The target was an ABC transporter substrate-binding protein from Paenibacillus.

Target sequence: MTKFGEMLGQEDAAKKAIDKFTATFTQAKDQLKGVEGTVAYAQVREKTMWLQGTKYAGHYYEPLGLKPPEQANGDGAELSLEGITKINPDYIFLGYFNYTDKSLPALADEWEKTDVWKSLKAVKANHVYKINGAVAFGYGPISRTYGVNAIVSALKK

Starting minibinder sequence: SMRELIKILYEDQQGSIKENEDFYKKMSKEEYIKVVSNDLFILGLHNGLVKESQKEEFDKLFKEEYGN

This is the structural model for those sequences.
Amino acid sequence: MTKFGEMLGQEDAAKKAIDKFTATFTQAKDQLKGVEGTVAYAQVREKTMWLQGTKYAGHYYEPLGLKPPEQANGDGAELSLEGITKINPDYIFLGYFNYTDKSLPALADEWEKTDVWKSLKAVKANHVYKINGAVAFGYGPISRTYGVNAIVSALKK
Amino acid sequence: SMRELIKILYEDQQGSIKENEDFYKKMSKEEYIKVVSNDLFILGLHNGLVKESQKEEFDKLFKEEYGN
């Protein structure tokens, strides 16, 4: 009984987290009132940067009262260093896929060395946030809770 | 149980893993298990579902369930 009850206790906690994710988004939208400008979410891989589009990451925009750059409307796009400078977002979330194993390379680490990157509005304002992209860009309610909490923590300082 | 928690967390991540299979398919099985277990533990930890002290147990159980 104790072993079985322990096993169910962790499962119950996970199910409660799933049930609360809608309230989490509503609460986060209120907490993020006053954040102005555009927010870009990017996947960071070894040789590729991908701008998350509203079709796949829209839950981190309208439900939170956050504004996508024009280029993020729809599916998103593979992102070049020139491309990110044209976007010039106010806030950048870099979702690293190698977050838990830094022996794997990440293209953004090369971009950070360039004067072009350093000239970005978000970089100058220290509005570039590194998060676990493999988790934050998940589709499940537990993943989205992680993502919302990371966004609120970053922007509500 | 921690095994059931791991299954729930892994299911939560299936959409992302499928959408990014080009990233994961380049890994050896051993690399995949290590990376995904670490990501799921982070997910559990930040949602208050596990504690830091449970990392070794979590990784062992994930590997037992999905490592073969």
């Amino acid at each position: 009984m104790t072993k079985f009850g322990e096993m169910l206790g962790q499962e119950d906690a996970a199910k409660k987290a799933i049930d609360k994710f809608t309230a989490t988004f509503t609460q986060a939208k209120d907490q993020l009132k006053g954040v102005e400008g555009t927010v870009a979410y990017a996947q960071v891989r070894e040789k590729t940067m991908w701008l998350q589009g509203t079709k796949y990451a829209g839950h981190y925009y309208e439900p939170l009262g956050l504004k996508p750059p024009e280029q993020a409307n729809g599916d998103g796009a593979e992102l070049s260093l020139e491309g990110i400078t044209k976007i010039n977002p106010d806030y950048i979330f870099l979702g690293y896929f190698n977050y838990t194993d830094k022996s794997l390379p990440a293209l953004a680490d090369e971009w950070e060395k360039t004067d072009v990157w350093k000239s970005l509005k978000a970089v100058k304002a220290n509005h570039v946030y590194k998060i676990n992209g493999a988790v934050a860009f998940g589709y499940g309610p537990i993943s989205r809770t992680y993502g919302v909490n990371a966004i609120v923590s970053a922007l509500k300082k | 149980s921690m095994r059931e928690l791991i299954k729930i967390l892994y299911e939560d991540q299936q959409g992302s893993i499928k959408e990014n299979e080009d990233f994961y398919k380049k890994m050896s099985k051993e690399e995949y298990i290590k990376v995904v277990s670490n990501d799921l533990f982070i997910l559990g930890l930040h949602n208050g579902l596990v504690k830091e002290s449970q990392k070794e147990e979590f990784d062992k159980l994930f590997k037992e369930e999905y490592g073969n």

All structures and outcomes described here were predicted by computation and judged at the modelled interface, not measured.

The first mutant changed binder aspartate 39 to alanine and asparagine 47 to glycine, and predicted binding was far weaker. Asp39 had hydrogen-bonded to target Thr100 and Asn132 and rested against Val135, while Asn47 had touched target Ile142. No reliable binding arrangement emerged. Alanine cannot make those side-chain bonds and glycine tends to loosen a helix, so either replacement could have been responsible.

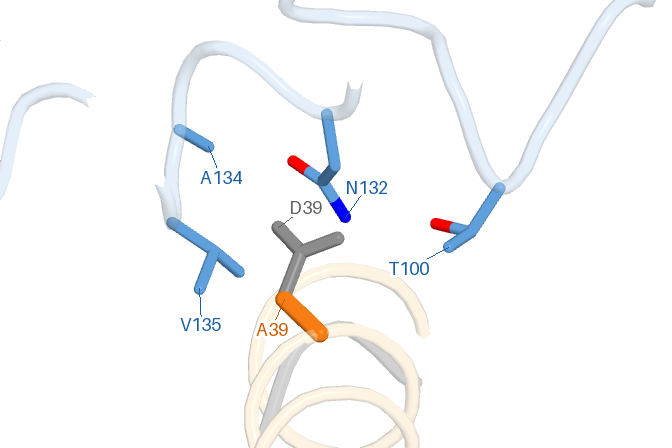
Binder aspartate 39 to alanine, laid onto the earlier design's pose near target Thr100, Asn132 and Val135, with the old side chain gray, the new one orange and target residues blue. Only one of the repeated predictions is pictured each time, with dashes for its possible hydrogen bonds; the discussion ignores those that don't recur across predictions.

Changing binder serine 16 to alanine and leucine 49 to methionine was predicted to impair binding severely. Ser16, in the first helix, had hydrogen-bonded to the backbone of target Ala134, and Leu49, in a loop, had lain against target Ala13 and Ala14. The mutant could not be placed with confidence, and the loss of the hydroxyl could not be separated from the arrival of the more flexible methionine.

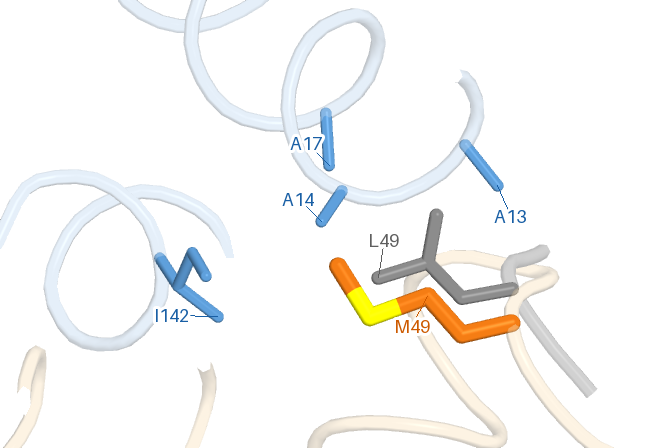
Binder leucine 49 to methionine, with target Ala13, Ala14, Ala17 and Ile142.

Binder phenylalanine 23 to glutamate was predicted to destabilize the complex greatly. The ring, on the first helix, had packed against target Phe97, and without it the binder's position became uncertain. In this sequence, a charged side chain apparently could not stand in for the aromatic contact.

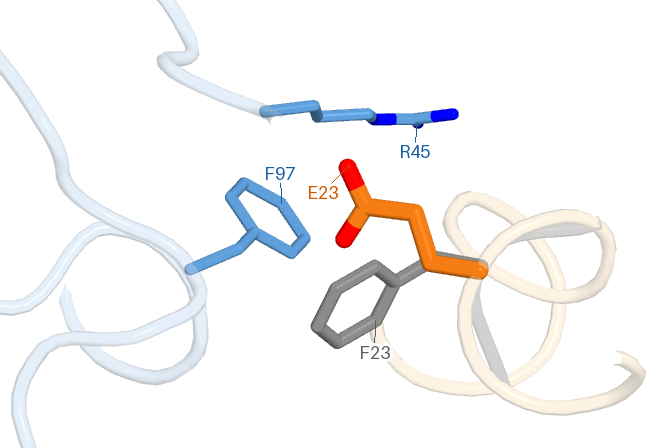
Binder phenylalanine 23 to glutamate, laid onto the earlier design's pose beside target Arg45 and Phe97.

With binder tyrosine 24 changed to phenylalanine and leucine 43 to asparagine, predicted binding was much weaker. Tyr24 had only grazed target Phe97 and Ala134, whereas Leu43, on the second helix, had packed against target Val135 and Ile142. No dependable pose was found. Putting a polar amide against that greasy patch seemed the likelier cause, though it was not isolated.

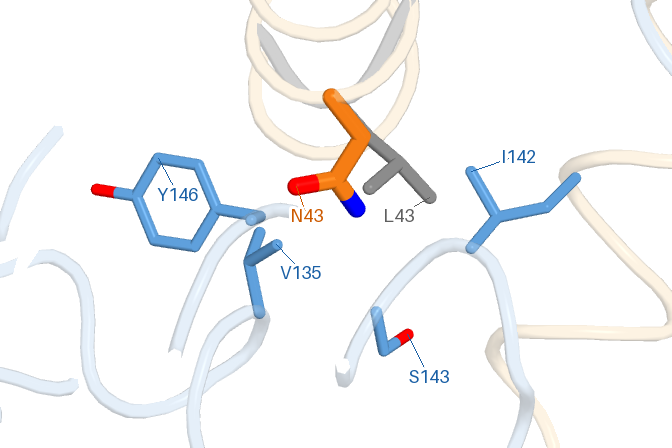
Binder leucine 43 to asparagine, laid onto the earlier design's pose near target Val135, Ile142, Ser143 and Tyr146.

Replacing binder valine 35 with glutamine and aspartate 39 with asparagine was predicted to improve binding. Val35 had brushed target Thr100, and Gln35 instead lightly touched Phe97, Asn98, Asp101 and Leu104. Asn39 gave up the bond to target Thr100 but kept the Asn132 bond and Val135 contact. Elsewhere, binder Asp12, Gln13 and His46 gained hydrogen bonds to target Gly140, Val135 and Asn149, respectively, while binder Ser16 lost its bond to Ala134. Removing a charge beside a hydrophobic residue may have helped, but neither replacement was tested alone. Both were carried forward in the best design so far.

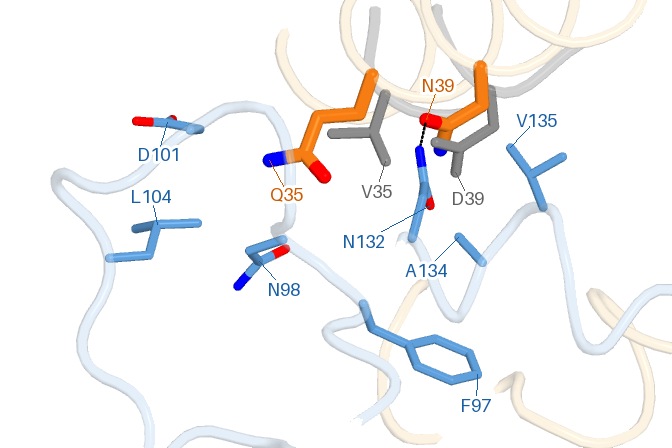
Binder aspartate 39 to asparagine and valine 35 to glutamine, with target Phe97, Asn98, Asp101, Leu104, Asn132 and Val135.

The next mutant took binder asparagine 38 to tyrosine and histidine 46 to phenylalanine, and it was predicted to impair binding sharply. Tyr38 still touched target Thr100 but lacked the hydrogen bond that Asn38 had made. Phe46 packed against target Thr145, Tyr146 and Asn149, yet could not hydrogen-bond to Asn149 as histidine had. The salt bridge from binder Asp22 to target Arg45 also disappeared. Added aromatic bulk seemed a poor trade for these polar contacts.

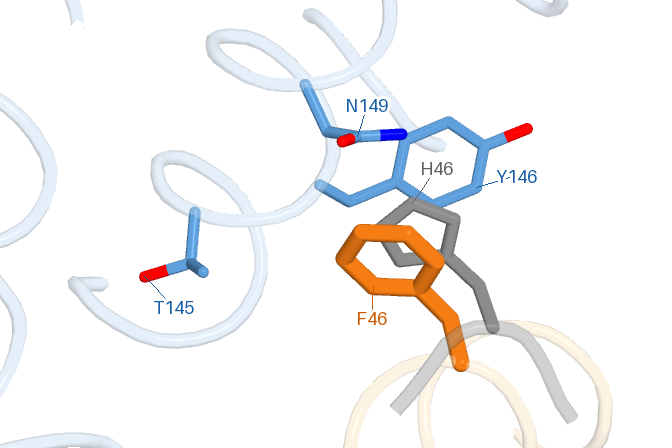
Binder histidine 46 to phenylalanine, with target Thr145, Tyr146 and Asn149.

Predicted binding was also far weaker after binder glutamate 4 became aspartate and isoleucine 42 became alanine. Glu4 had hydrogen-bonded to target Gln10, while the shorter Asp4 held no consistent contact. Ile42 had packed against target Tyr146, but Ala42 only skimmed Thr100 and Asn132. Binder Asp22 and Asn39 lost their links to target Arg45 and Asn132 as well. Either shortened side chain might have contributed.

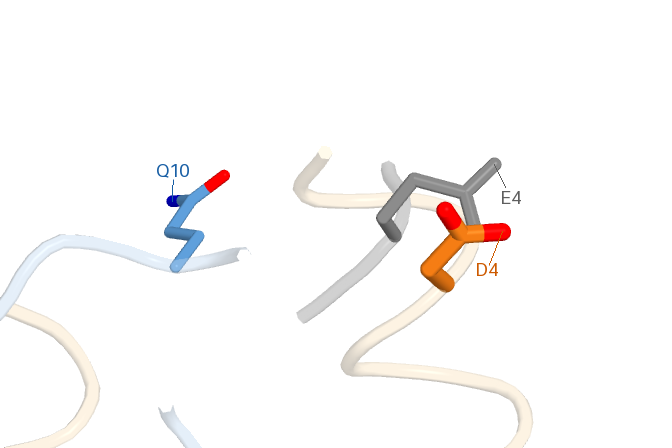
Binder glutamate 4 to aspartate, with target Gln10.

Binder isoleucine 8 to alanine, together with serine 16 to threonine, was predicted to destabilize the complex severely. Ile8 had made only glancing contact with target Ile142, and Ser16 with target Phe137, Gly138 and Tyr139. Such light contacts did not explain why the mutant lacked a credible pose, although threonine's extra methyl may have crowded that target loop.

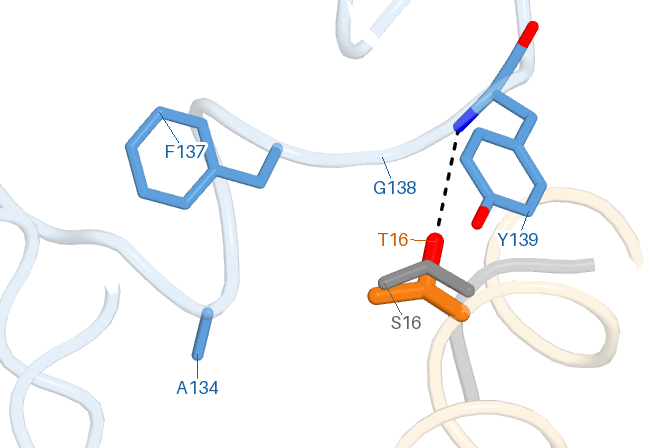
Binder serine 16 to threonine, with target Ala134, Phe137, Gly138 and Tyr139.

Changing binder leucine 43 to asparagine and asparagine 47 to tryptophan made predicted binding much weaker. Leu43 had sat against target Val135, Ile142 and Ser143, with Asn47 just reaching target Lys20, Ile142 and Thr145. As in the earlier mutant containing Asn43, no trustworthy pose emerged. This again suggested a need for a hydrophobic residue at 43, though the bulky tryptophan could have shared the blame.

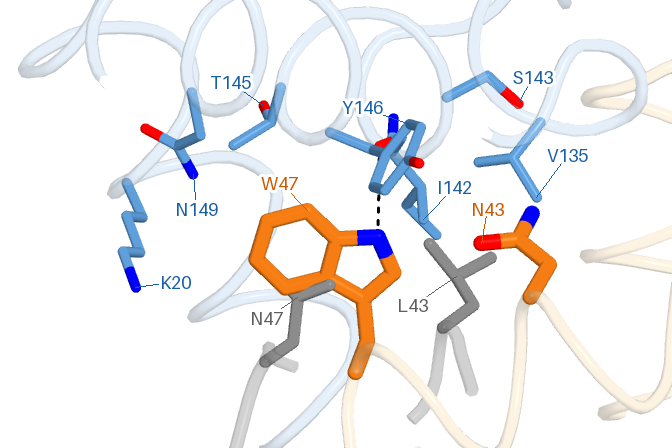
Binder asparagine 47 to tryptophan and leucine 43 to asparagine, with target Lys20, Val135, Ile142, Ser143, Thr145 and Tyr146.

The pairing of binder glycine 15 to alanine with leucine 43 to isoleucine was predicted to impair binding greatly. Ala15 pressed on target Tyr139, which glycine had scarcely reached, and Ile43 kept leucine's partners, target Val135, Ile142 and Ser143. However, binder Asp12 and Gln13 lost their bonds to the backbone of target Gly140 and Val135, despite new bonds from binder Ser16 and Asn47. The added methyl or the altered branching may have nudged the first helix out of place.

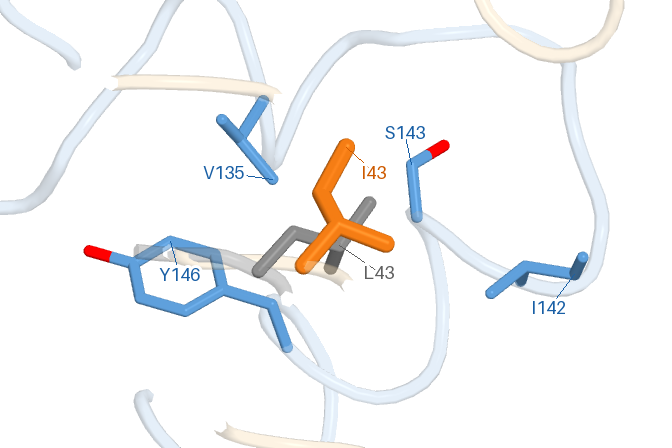
Binder leucine 43 to isoleucine, with target Val135, Ile142, Ser143 and Tyr146.

Binder aspartate 12 to glycine left predicted binding far weaker. From the first helix, Asp12 had hydrogen-bonded to the backbone of target Ile142 and Ser143 and to the Ser143 side chain, while its own backbone bonded to Gly140. A carboxylate suits the exposed backbone amides at the start of a helix, as here in the target. Glycine offered no such group, and the binder had no well-defined position, suggesting that Asp12 was an anchor.

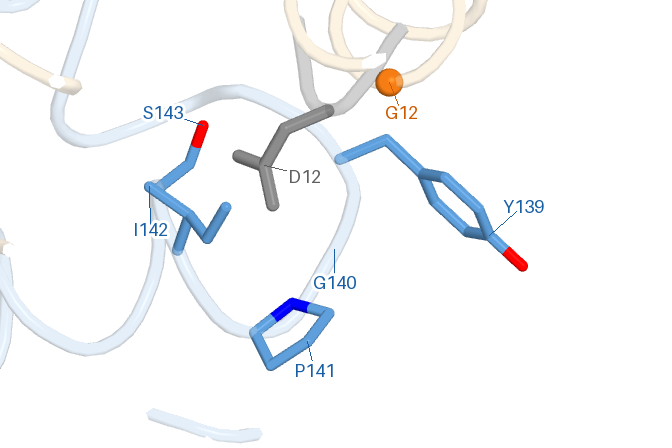
Binder aspartate 12 to glycine, with target Tyr139, Gly140, Pro141, Ile142 and Ser143.

Taking binder aspartate 12 to tyrosine and asparagine 47 to leucine was predicted to destabilize the complex heavily. Asn47 had been only lightly engaged, whereas Asp12 had nestled against target Gly140 and Ile142. No convincing pose was obtained. A large ring probably could neither fit there nor reproduce the carboxylate's bonds, although the leucine's effect remained unknown.

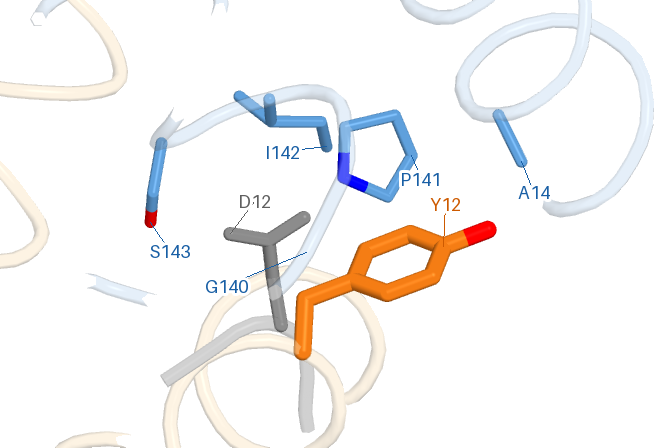
Binder aspartate 12 to tyrosine, laid onto the earlier design's pose near target Gly140, Pro141, Ile142 and Ser143.

When binder aspartate 12 to glycine was combined with phenylalanine 23 to leucine, predicted binding was again much weaker. Phe23 had packed against target Arg45 and Phe97, but the mutant gave no reliable structure in which to judge its successor. Gly12 alone had been enough to do this, so little was learned about Leu23.

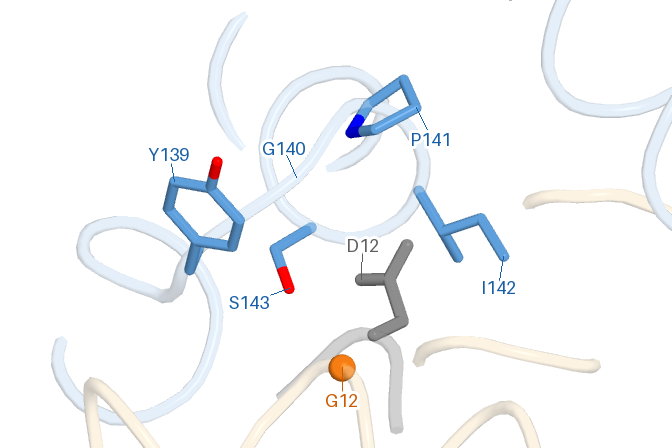
Binder aspartate 12 to glycine, with target Gly140, Pro141, Ile142 and Ser143.

Binder phenylalanine 23 to glutamate, now made alongside Gln35 and Asn39, was predicted to improve binding. Glu23 kept the packing against target Arg45 and Phe97, though it came near the like-charged target Glu46. Binder Tyr24 settled onto Phe97, binder Ser16 regained its Ala134 bond, and the backbone of binder Glu19 bonded to Arg45. The Asp22 salt bridge and the Asn39 bond to target Asn132 were lost. The same replacement had fared very badly in the starting design, so its effect apparently depended on the surrounding sequence, for reasons the contacts left unclear. This mutant became the best design so far.

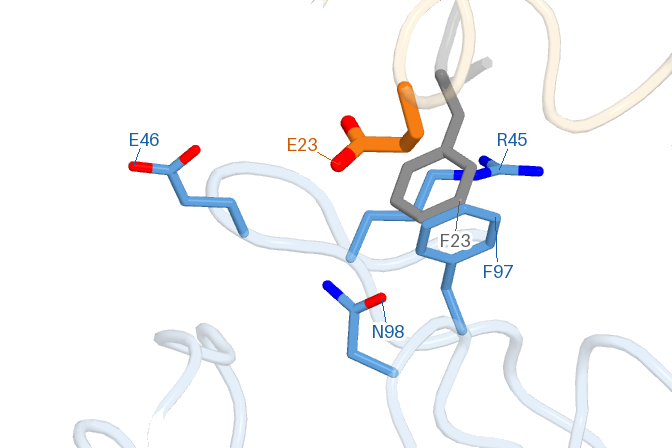
Binder phenylalanine 23 to glutamate, with target Arg45, Glu46, Phe97 and Asn98.

Lengthening binder aspartate 12 to glutamate was predicted to impair binding. Glu12 preserved the hydrogen bonds to target Ile142 and Ser143, but the backbone bond to Gly140 was gone, and binder Leu43 no longer packed against Ser143. The site seemed to accept the carboxylate while preferring the shorter reach of aspartate.

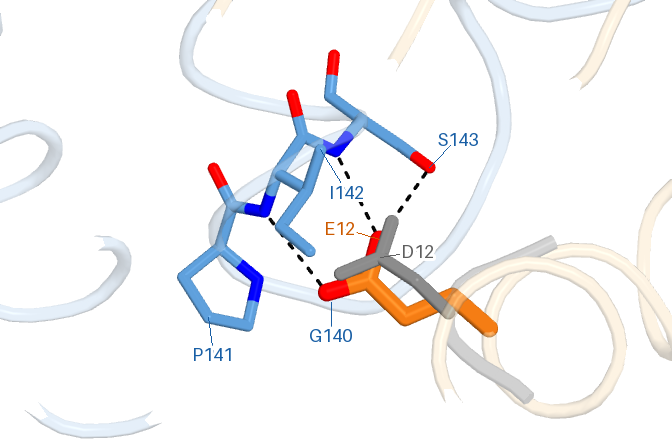
Binder aspartate 12 to glutamate, with target Gly140, Pro141, Ile142 and Ser143.

Binder glutamine 13 to phenylalanine left predicted binding essentially unchanged. Gln13 had hydrogen-bonded to target Ser143 and the Val135 backbone, whereas Phe13 packed against target Ala134 and Val135. Hydrophobic contact, along with new bonds from binder Asn39 and Asn47, may have offset the lost polar contacts. Gln13 was retained.

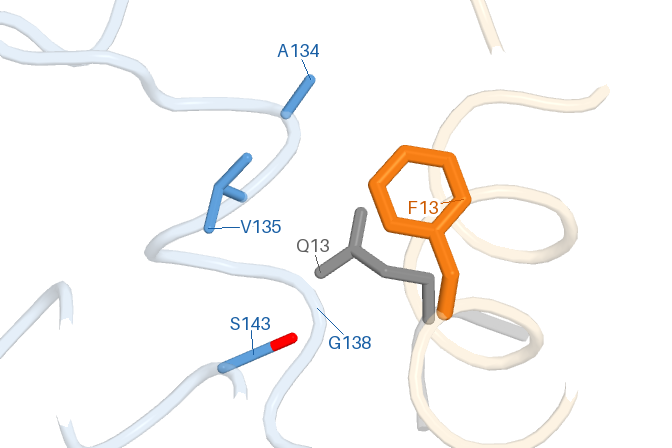
Binder glutamine 13 to phenylalanine, with target Ala134, Val135, Gly138 and Ser143.

With binder asparagine 47 changed to tryptophan on its own, predicted binding was weaker. Trp47 kept the contact with target Ile142 and added one with target Ala17, so the contacts did not explain the decline. The large ring may simply have fitted awkwardly at this end of the second helix.

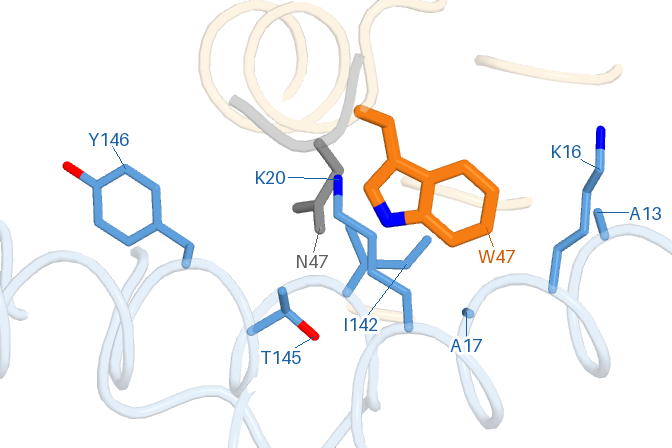
Binder asparagine 47 to tryptophan, with target Ala17, Lys20, Ile142 and Thr145.

Binder glutamate 4 to aspartate, made alone, was predicted to have little effect on binding. Neither residue held a lasting contact with the target in this background, and the replacement was not kept. That cast suspicion on Ala42 in the earlier paired mutant, although Glu4 had then been bonded to target Gln10.

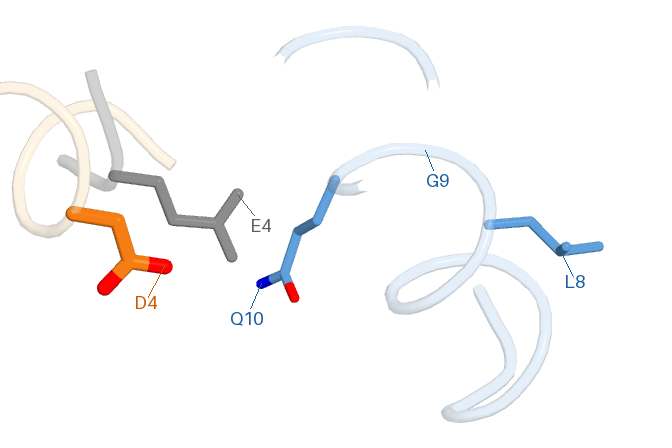
Binder glutamate 4 to aspartate, with target Leu8, Gly9 and Gln10.

The best design overall carried phenylalanine 23 to glutamate, valine 35 to glutamine and aspartate 39 to asparagine. Its interface was confidently modelled, and its predicted binding was far stronger than that of the starting design.

Final sequence: SMRELIKILYEDQQGSIKENEDEYKKMSKEEYIKQVSNNLFILGLHNGLVKESQKEEFDKLFKEEYGN

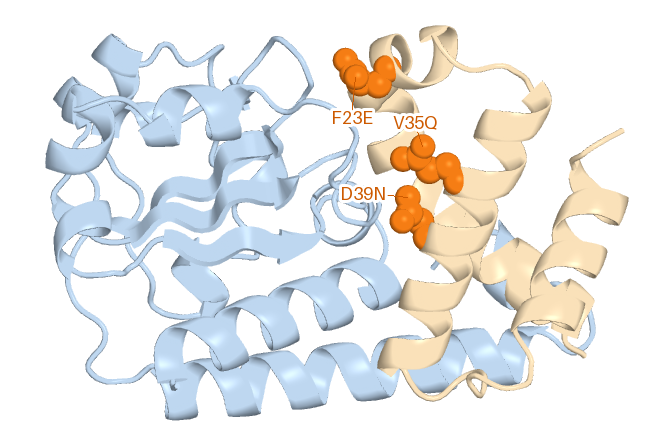
The whole final complex, with the target pale blue, the binder pale orange and the side chains that differ from the start as orange spheres.

The predictions favored, above all, a short carboxylate at binder position 12, facing target Gly140, Ile142 and Ser143. Glutamate was a poorer fit, and mutants with glycine or tyrosine there lost a defined pose. The hydrophobic patch at target Val135 and Ile142 appeared to want leucine at binder 43, though its alternatives were tried only in pairs. Similar paired evidence favored keeping binder Gly15 and Ser16 small, Ile42 large, and Asn38 and His46 able to hydrogen-bond.

Gln35 and Asn39 were favored together, and Glu23 beside target Arg45 and Phe97 was favored only once they were present. Binder position 13 accepted either glutamine or phenylalanine, and position 4 either acidic residue when it lay free of the target. The predictions argued against tryptophan at 47, against giving up the position 12 anchor, and against assuming that a replacement behaves alike in every background.